# Swapping residues in a nanobody against a DUF4279 protein

The target is a DUF4279 domain-containing protein from Verrucomicrobiaceae.

Target sequence: MPTHTAYIYFGIQGDFDPYEFANRIKLSPDECVAKRANNPDHQIPKASLLRYAQVETFSDLIDIYELAERSIDILEPHLDSLISAIRDYDADPIFQVVLYYPVSEDISTPAFGFSKRVVSIIASTGASIDIDTYRL

Starting nanobody, numbered sequentially along its chain: QVKLEESGGGLVQAGRSLRLSCAASEHSSHIGLMGWFRQAPGKERESVAVILITSGSTSYADSVKGRFTISRDNAKKTLYLQMNSLKPEDTAVYYCAAFGDGKYRRVSWGQGTQVTVSS

Here is the predicted structure of the unmutated complex.
């Protein structure tokens, strides 16, 4: 039986030193990559990247409401410093949802949704929401 | 875009082992999940094993749990599938795939490698 896979993270990118950005926030990033650090000759990545509050699940029944609450629970204690850093570094924030679900005509895709609390906190950061789905 | 090339397939007797390799031709920071998939003649392609790139968490199809192991060598950018206790039902073309995790959808598939398990 196939298993659905999903994860959520709060992503930040921009033309700044990501280690300085991370030092402003008393939260360890799940990923921190400087601009061009992976391949300077081909300028990869083209911007510095950070990921925060990454949460994941493997489940036959994915609950995006619950997963988003878990991610926001990690961010919320650090929200003021996060908002300040996004502003001061002119960073580009994104609340990323990623879903990988099995190829089957008989299996419904997971329903998506966010609580009022989640929407309010995302909006306060200025982040866009992106939902990436892949059929396995 | 990542180019993927599988190797290690072949004809083996039931109960024996094979190890598949998937070499990536370039580095990409936008890969969220990699995995092995298989397609038997006349059947839909199915997920065999997947690995989340940042966490290393893995998931397996029920039919292969306890027999197959997915792993990745981060330094060499190589994905492996160790297939133990092979059964005739495991006969298929095995594909490596890489799936994105950003706002630009990207999926890359290898060419496939045949695994044939004789009874």
């Amino acid at each position: 039986m196939p298993t659905h896979t999903a994860y959520i993270y709060f992503g930040i990118q921009g033309d700044f030193d990501p280690y300085e950005f991370a030092n402003r926030i008393k939260l360890s990033p799940d990923e921190c990559v400087a601009k061009r650090a992976n391949n300077p000759d081909h300028q990869i990545p083209k911007a510095s990247l950070l990921r925060y509050a990454q949460v994941e699940t493997f489940s036959d029944l994915i609950d995006i409401y619950e997963l988003a609450e878990r991610s926001i629970d990690i961010l919320e204690p650090h929200l003021d410093s996060l908002i300040s850093a996004i502003r001061d570094y002119d960073a580009d924030p994104i609340f990323q949802v990623v879903l990988y679900y099995p190829v089957s005509e008989d299996i419904s895709t997971p329903a998506f949704g966010f609580s009022k609390r989640v929407v309010s906190i995302i909006a306060s950061t200025g982040a866009s929401i992106d939902i990436d789905t892949y059929r396995l | 875009q990542v180019k993927l090339e599988e190797s290690g397939g072949g004809l083996v007797q039931a109960g024996r082992s094979l190890r598949l390799s998937c070499a990536a031709s370039e580095h990409s920071s936008h890969i969220g999940l990699m995995g092995w998939f298989r397609q038997a003649p006349g059947k839909e392609r199915e997920s065999v094993a997947v690995i989340l790139i940042t966490s290393g968490s893995t998931s397996y199809a029920d039919s292969v749990k306890g027999r197959f192991t997915i792993s990745r060598d981060n330094a060499k950018k190589t994905l492996y599938l160790q297939m133990n206790s092979l059964k005739p039902e495991d006969t298929a073309v095995y594909y490596c795939a890489a799936f994105g995790d950003g706002k630009y959808r990207r999926v890359s598939w290898g060419q496939g490698t045949q695994v044939t398990v004789s009874s």

Every structure and effect described here comes from computational prediction rather than measurement.

## Step 1

How do Leu52→Phe, Phe99→Arg and Gly102→Tyr together change the binder's affinity for the target?

They are predicted to lower it sharply. In the starting binder, Leu52 rests against target Thr5, Tyr7, Glu56 and Phe58, Phe99 lies on target Tyr100, Tyr134 and Leu136, and the Gly102 backbone hydrogen-bonds to target Asp132. The variant cannot be placed reliably. Arginine may suit Phe99's largely hydrophobic patch poorly, but any of the swaps could be responsible. The starting design remains the current lead.

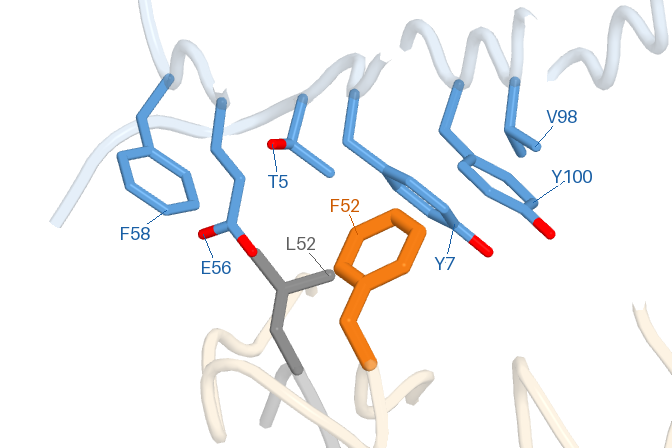
Leu52→Phe near target Thr5, Tyr7, Glu56 and Phe58, with the old side chain gray, the new one orange and target residues blue. In every panel, a dashed line is a polar contact in that particular model; the text counts only contacts that most of the models share.

## Step 2

Would Ser29→Pro, Ser57→Gly and Asp101→Glu tighten or loosen the grip on the target?

Tighten it greatly, according to the prediction. In binder CDR1, Pro29 settles against target Pro45 and Leu49, where serine had no stable partner. In CDR3, Glu101 keeps the salt bridge to target Arg51 and the hydrogen bond to target Tyr7, and its longer side chain now bonds to target Tyr9, previously held through the backbone. In CDR2, Gly57 gives up a hydrogen bond to target Glu56.

The proline and glutamate plausibly outweigh that loss, though neither is tested alone. All three swaps enter the current lead.

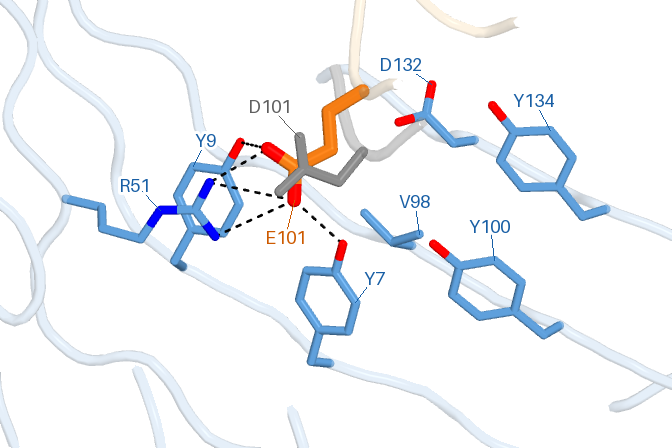
Asp101→Glu among target residues including Tyr7, Tyr9 and Arg51.

## Step 3

After His27→Lys, Gly32→Ile and Thr58→Met, does the binder attach better than before?

No, it is expected to attach far less well. In the current lead, the His27 backbone bonds to target Asn38, Gly32 grazes target Tyr7 and Tyr100, and Thr58 skims target Phe58. No dependable complex emerges for the variant. A branched isoleucine might crowd the space beside the tyrosines, but its effect is not isolated. The swaps are dropped.

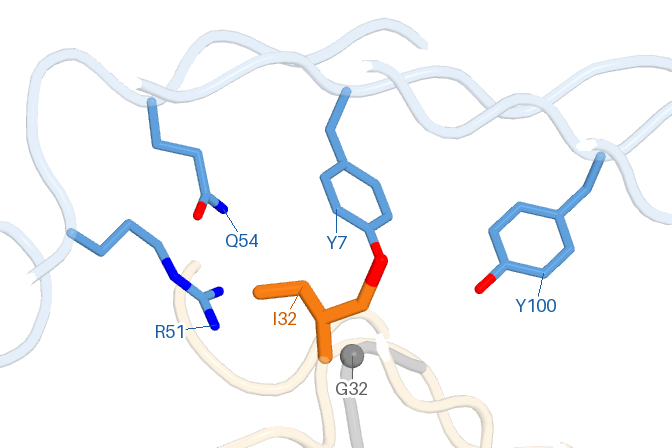
Gly32→Ile beside target Tyr7, Arg51, Gln54 and Tyr100.

## Step 4

How would you describe the impact of Arg105→Asp on binding?

Negative, as modelled. Arg105 in binder CDR3 forms salt bridges with target Asp130 and Asp132 and a hydrogen bond to the backbone of target Ile131. Aspartate still touches target Asp132 and Tyr134, but it loses those bonds and brings its own negative charge close to Asp132. Trading attraction for repulsion probably explains the decline, and Arg105 stays.

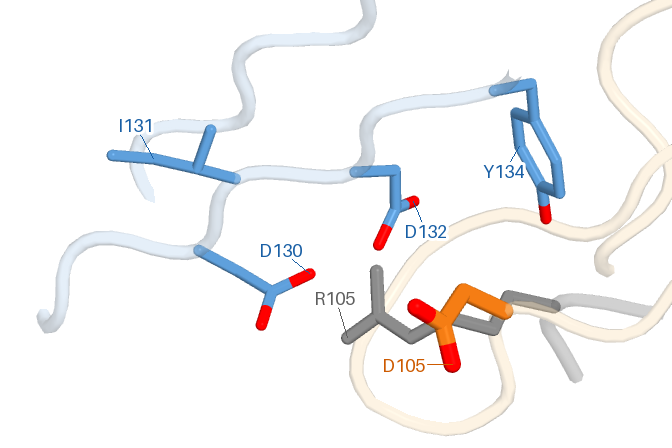
Arg105→Asp facing target Asp130, Ile131, Asp132 and Tyr134.

## Step 5

Would passing over the combination of His30→Phe, Gly102→Thr and Arg105→Tyr mean missing a better binder?

No, predicted binding declines steeply. Binder Tyr105 makes a backbone hydrogen bond to target Tyr134 but cannot replace arginine's salt bridges. Binder Thr102 loses glycine's backbone bond to target Asp132, and Phe30 lacks even histidine's light contact with target Pro45 and Leu49. The losses along the target's acidic strand are a likely cause. The current lead is unchanged.

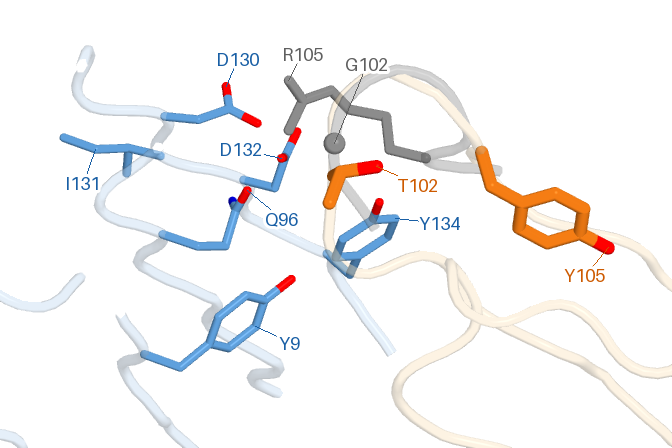
Arg105→Tyr and Gly102→Thr near target Asp130, Asp132 and Tyr134.

## Step 6

What happens to affinity when Gly100→Ser is introduced into the binder?

Computed affinity falls a long way. Both residues at this CDR3 position hydrogen-bond to target Tyr134 through the backbone, and binder Pro29 even gains contact with target Ile44. The contacts do not explain the drop. The current lead keeps Gly100.

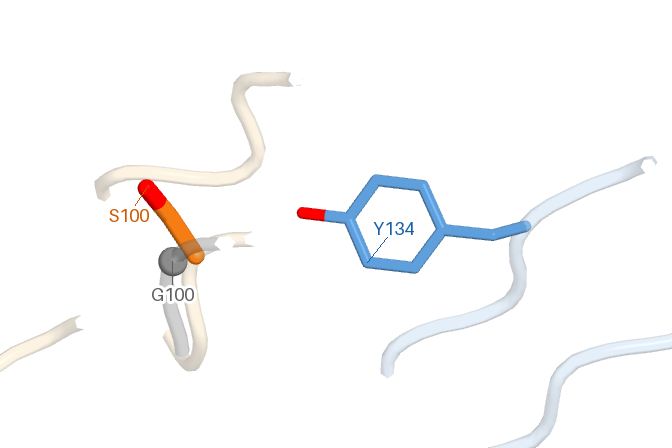
Gly100→Ser next to target Tyr134.

## Step 7

How do His27→Tyr, His30→Val and Gly32→Leu change affinity for the target?

The prediction is a large decrease. All three sit in binder CDR1, where the original residues supply a backbone bond to target Asn38 and glancing contacts with target Pro45, Leu49, Tyr7 and Tyr100. The variant's placement is too uncertain to show new contacts. As in step 3, bulk replaces binder Gly32, a suggestive link that falls short of proof. None of the swaps is kept.

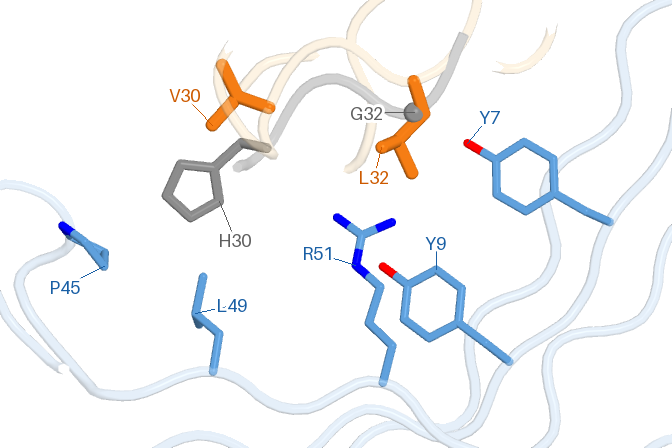
Gly32→Leu and His30→Val near target Tyr7, Pro45, Leu49 and Arg51.

## Step 8

Would Pro29→Asp, Glu101→Thr and Arg106→Glu tighten or loosen the grip?

They are expected to loosen it severely, and no trustworthy bound arrangement is found. Binder Asp29 puts a charge where proline meets the nonpolar target Pro45 and Leu49. Binder Thr101, short and neutral, cannot reproduce glutamate's salt bridge to target Arg51. Either change could hurt, while binder Arg106 holds target Tyr134 through its backbone, making that swap harder to judge. The current lead stands.

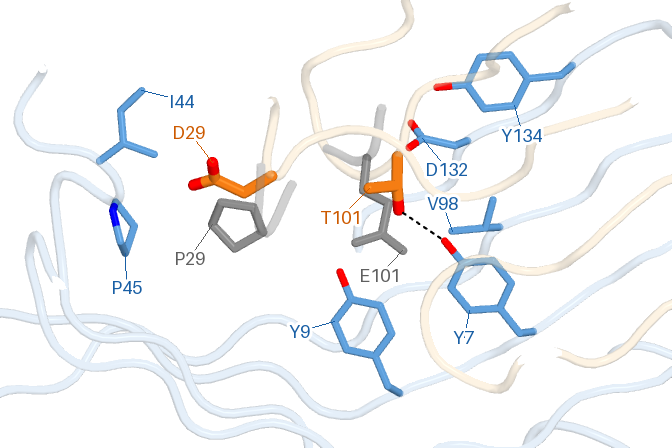
Glu101→Thr and Pro29→Asp with target Tyr7, Tyr9, Ile44 and Pro45.

## Step 9

With Pro29→Leu, Leu52→Gly and Gly100→Asp, does the binder attach better?

No, its predicted attachment is much poorer. Glycine at binder position 52 removes the side chain that lies against target Tyr7, Glu56 and Phe58. The other swaps replace the proline ring beside target Pro45 and Leu49 and add a charge where the binder backbone meets target Tyr134. Without a reliable structure these possible costs cannot be weighed, and all three swaps are discarded.

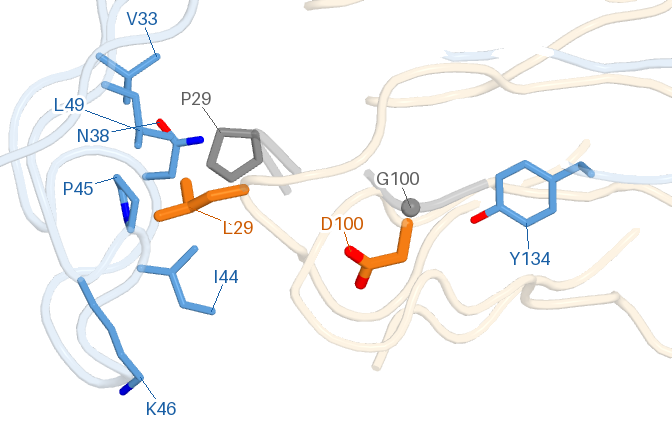
Pro29→Leu and Gly100→Asp, overlaid on the earlier design's pose, near target Pro45, Leu49 and Tyr134.

## Step 10

What is the impact of Leu33→Thr, Leu52→His and Glu101→Tyr on binding?

Strongly negative, the prediction suggests. Binder Leu33 leans on target Tyr100, and binder Leu52 on target Tyr7, Glu56 and Phe58. Both become more polar, while binder position 101 loses the charge that pairs with target Arg51. Weaker hydrophobic packing and a missing salt bridge are reasonable guesses, since the variant has no convincing docked position. The current lead is retained.

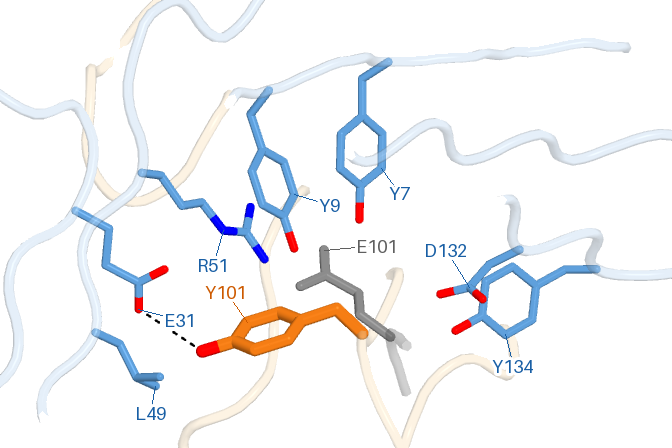
Glu101→Tyr among target residues including Tyr7, Tyr9 and Arg51.

## Step 11

Would passing over Gly57→Arg mean missing a better binder?

No, it is predicted to bind about the same. Binder Gly57 only brushes target Glu56 and Phe58. Arginine lies against both, forms a salt bridge with Glu56 and hydrogen-bonds to its backbone. The cost of ordering and desolvating a long, charged side chain may cancel these gains. Gly57 stays.

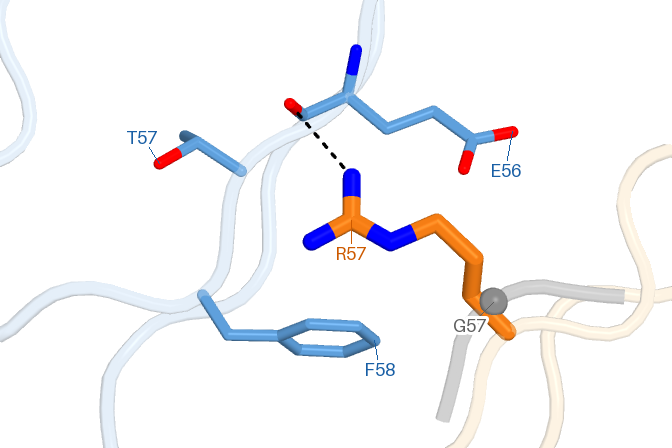
Gly57→Arg beside target Glu56, Thr57 and Phe58.

## Step 12

What happens to affinity when the binder takes Pro29→Phe?

Modelled affinity falls. Proline nestles against target Pro45 and Leu49, whereas phenylalanine finds no lasting contact. Binder Glu26 picks up contacts with target Asn39, His42 and Ile44, but binder Arg106 loses its backbone bond to target Tyr134. Hydrophobicity alone seems insufficient here, and proline's compact shape or rigid backbone may be what fits. Pro29 is kept.

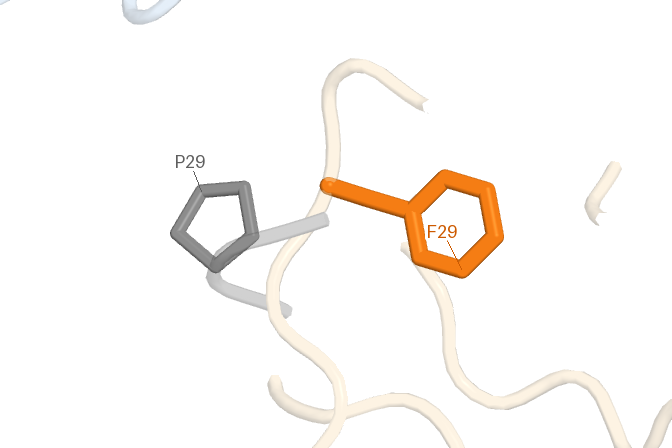
Pro29→Phe with the old binder overlaid on the new pose and no target residue near enough to draw.

## Step 13

How do His27→Val, Thr58→Gln and Phe99→Asn change affinity for the target?

They lower predicted affinity substantially. Binder Val27 loses the backbone bond to target Asn38, while Gln58, like threonine, hardly meets target Phe58. Binder Asn99 still touches target Tyr100 and Tyr134 and hydrogen-bonds to the former, but no longer reaches target Leu136. The backbone bond from binder Arg106 to target Tyr134 also goes. A small amide may be a poor substitute for the phenyl ring, though the losses cannot be separated. The swaps are set aside.

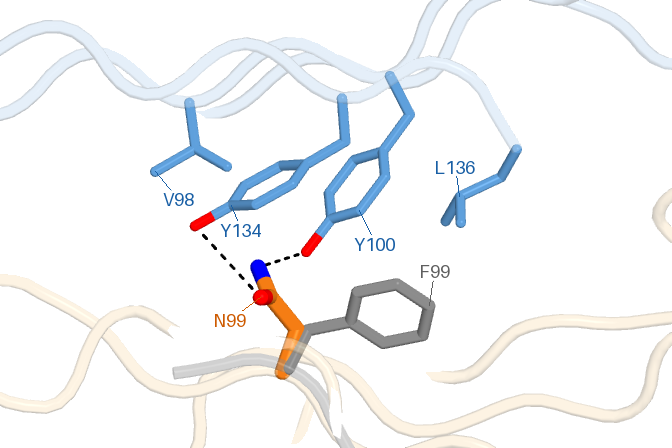
Phe99→Asn near target Val98, Tyr100, Tyr134 and Leu136.

## Step 14

Would Thr54→Asp, Ser59→Thr and Arg105→Asp tighten or loosen the grip?

Loosen it greatly, as computed, leaving no credible pose. Arg105→Asp is already unfavorable alone in step 4. Binder Thr54 sits against target Asp30 and Arg51, so an aspartate there might add repulsion from Asp30. The effect of altering binder Ser59, which touches target Phe58, is unknown. The current lead carries on.

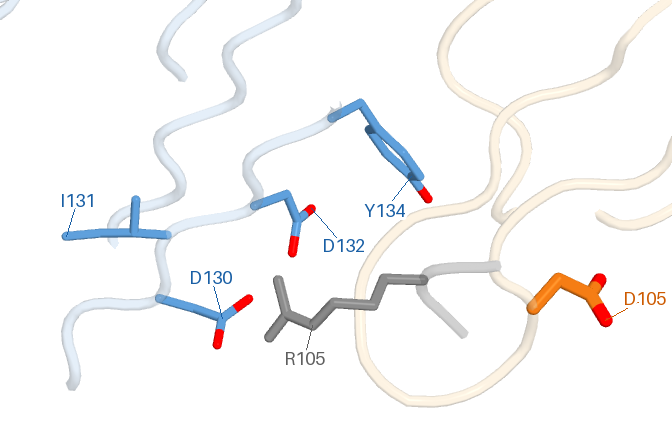
Arg105→Asp, overlaid on the earlier design's pose, beside target Asp130, Ile131, Asp132 and Tyr134.

## Step 15

After Phe99→Tyr, does the binder attach better than before?

No, it is predicted to attach less well. Either ring contacts target Tyr100, Tyr134 and Leu136, so the contacts alone give no reason. The added hydroxyl may pay a price for leaving water without gaining a hydrogen bond to the target. Phe99 remains.

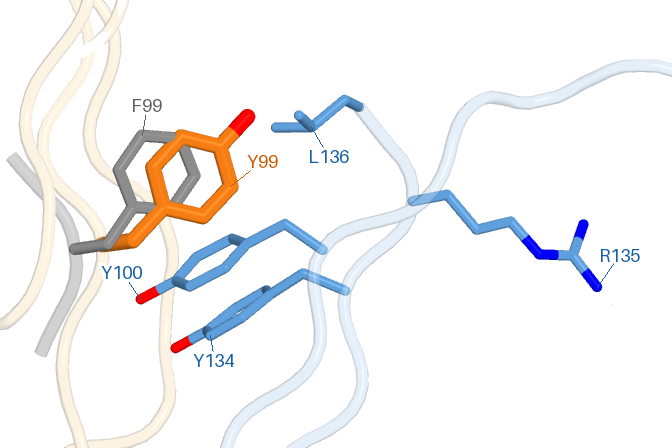
Phe99→Tyr with target Tyr100, Tyr134, Arg135 and Leu136.

## Step 16

How would you describe the impact of Gly32→Thr on binding?

Heavily negative in the prediction. Where glycine only grazes target Tyr7, threonine presses against it and forms a hydrogen bond. Elsewhere, binder Thr54 trades contact with target Asp30 for a bond to target Gln54, and binder Arg106 loses its backbone bond to target Tyr134. A side chain here may nudge the binder out of position, which would also fit steps 3 and 7. Gly32 stays.

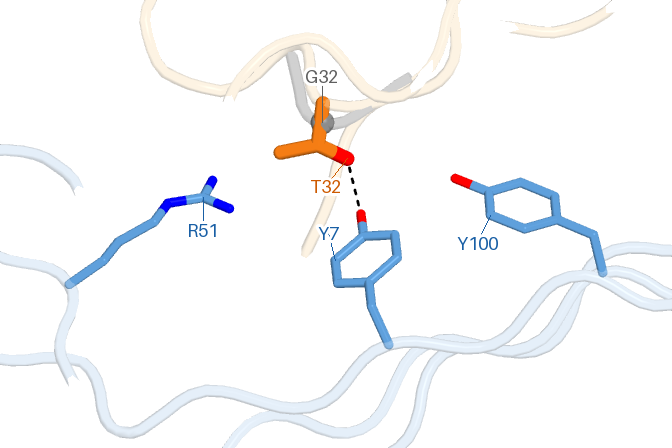
Gly32→Thr beside target Tyr7, Arg51 and Tyr100.

## Step 17

Would passing over the combination of Ser28→Asn, Gly100→Phe and Arg106→Gly mean missing a better binder?

Yes, it is expected to bind better. Binder positions 100 and 106 keep their backbone bonds to target Tyr134, and position 28 shifts its faint contact from target Asn38 to Ile44. Binder Pro29 gains packing against those same two residues, and binder Leu52 regains target Thr5.

The benefit may come indirectly from how the loops sit, and no single swap can claim it. Despite step 6, binder position 100 evidently need not be glycine. All three swaps join the current lead.

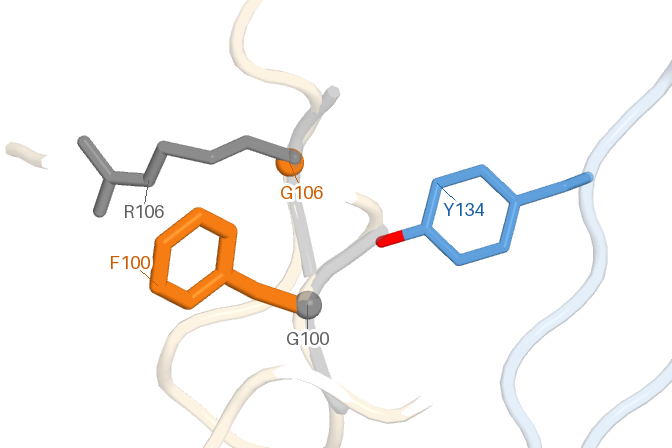
Gly100→Phe and Arg106→Gly around target Tyr134.

## Step 18

What happens to affinity when Thr54→Val is introduced?

Predicted affinity rises. In the current lead, this CDR2 threonine touches target Asp30 and Gln54. Valine, similar in shape but with a methyl in place of the hydroxyl, lies against target Asp30, Glu31 and Arg51. Binder framework residue Ser47 also gains a hydrogen bond to the backbone of target Thr3. Valine may pack against the carbon portions of the charged residues without the cost of burying a hydroxyl. The swap is carried forward.

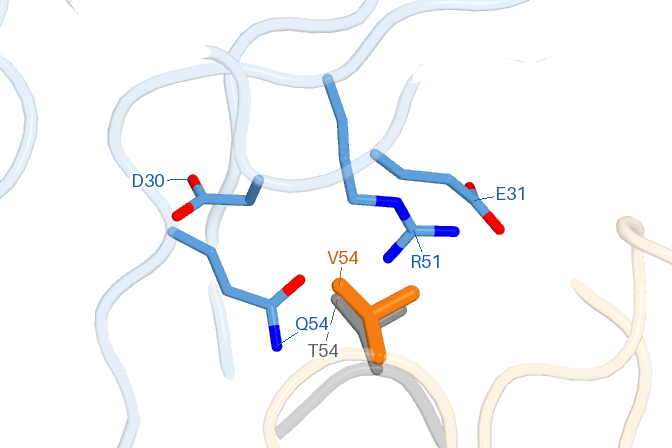
Thr54→Val among target Asp30, Glu31, Arg51 and Gln54.

## The final design

The best design overall comes from step 18 and carries Ser28→Asn, Ser29→Pro, Thr54→Val, Ser57→Gly, Gly100→Phe, Asp101→Glu and Arg106→Gly. It is predicted to bind far better than the start, with a confidently modelled interface.

Final sequence: QVKLEESGGGLVQAGRSLRLSCAASEHNPHIGLMGWFRQAPGKERESVAVILIVSGGTSYADSVKGRFTISRDNAKKTLYLQMNSLKPEDTAVYYCAAFFEGKYRGVSWGQGTQVTVSS

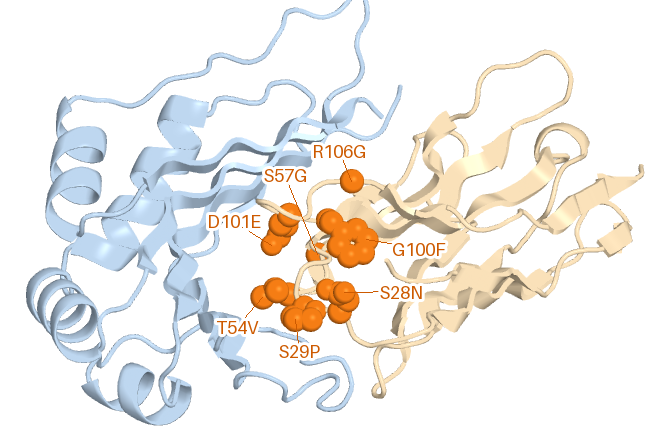
The final complex, with the target pale blue, the binder pale orange and side chains that differ from the start as orange spheres.

## What this target wants from a binder

The predictions favor matched charges in binder CDR3: Glu101 toward target Arg51, Tyr7 and Tyr9, and Arg105 toward target Asp130 and Asp132. Binder positions 100, 102 and 106 add backbone hydrogen bonds to target Asp132 and Tyr134.

Around these, they favor nonpolar side chains of suitable shape. Binder Phe99 covers target Tyr100, Tyr134 and Leu136, Pro29 fits by target Pro45 and Leu49, and valine outperforms threonine at position 54. Binder Leu33 and Leu52 meet the target's aromatic rings, although they, like Glu101, are only tested in combinations.

The predictions argue against an acid at binder position 105, a polar group at 99, a large aromatic ring at 29, serine at 100 and added bulk at Gly32. Extra contacts are no guarantee: the salt bridge from binder Arg57 leaves predicted binding about the same, and the hydrogen bond from binder Thr32 accompanies a large predicted loss.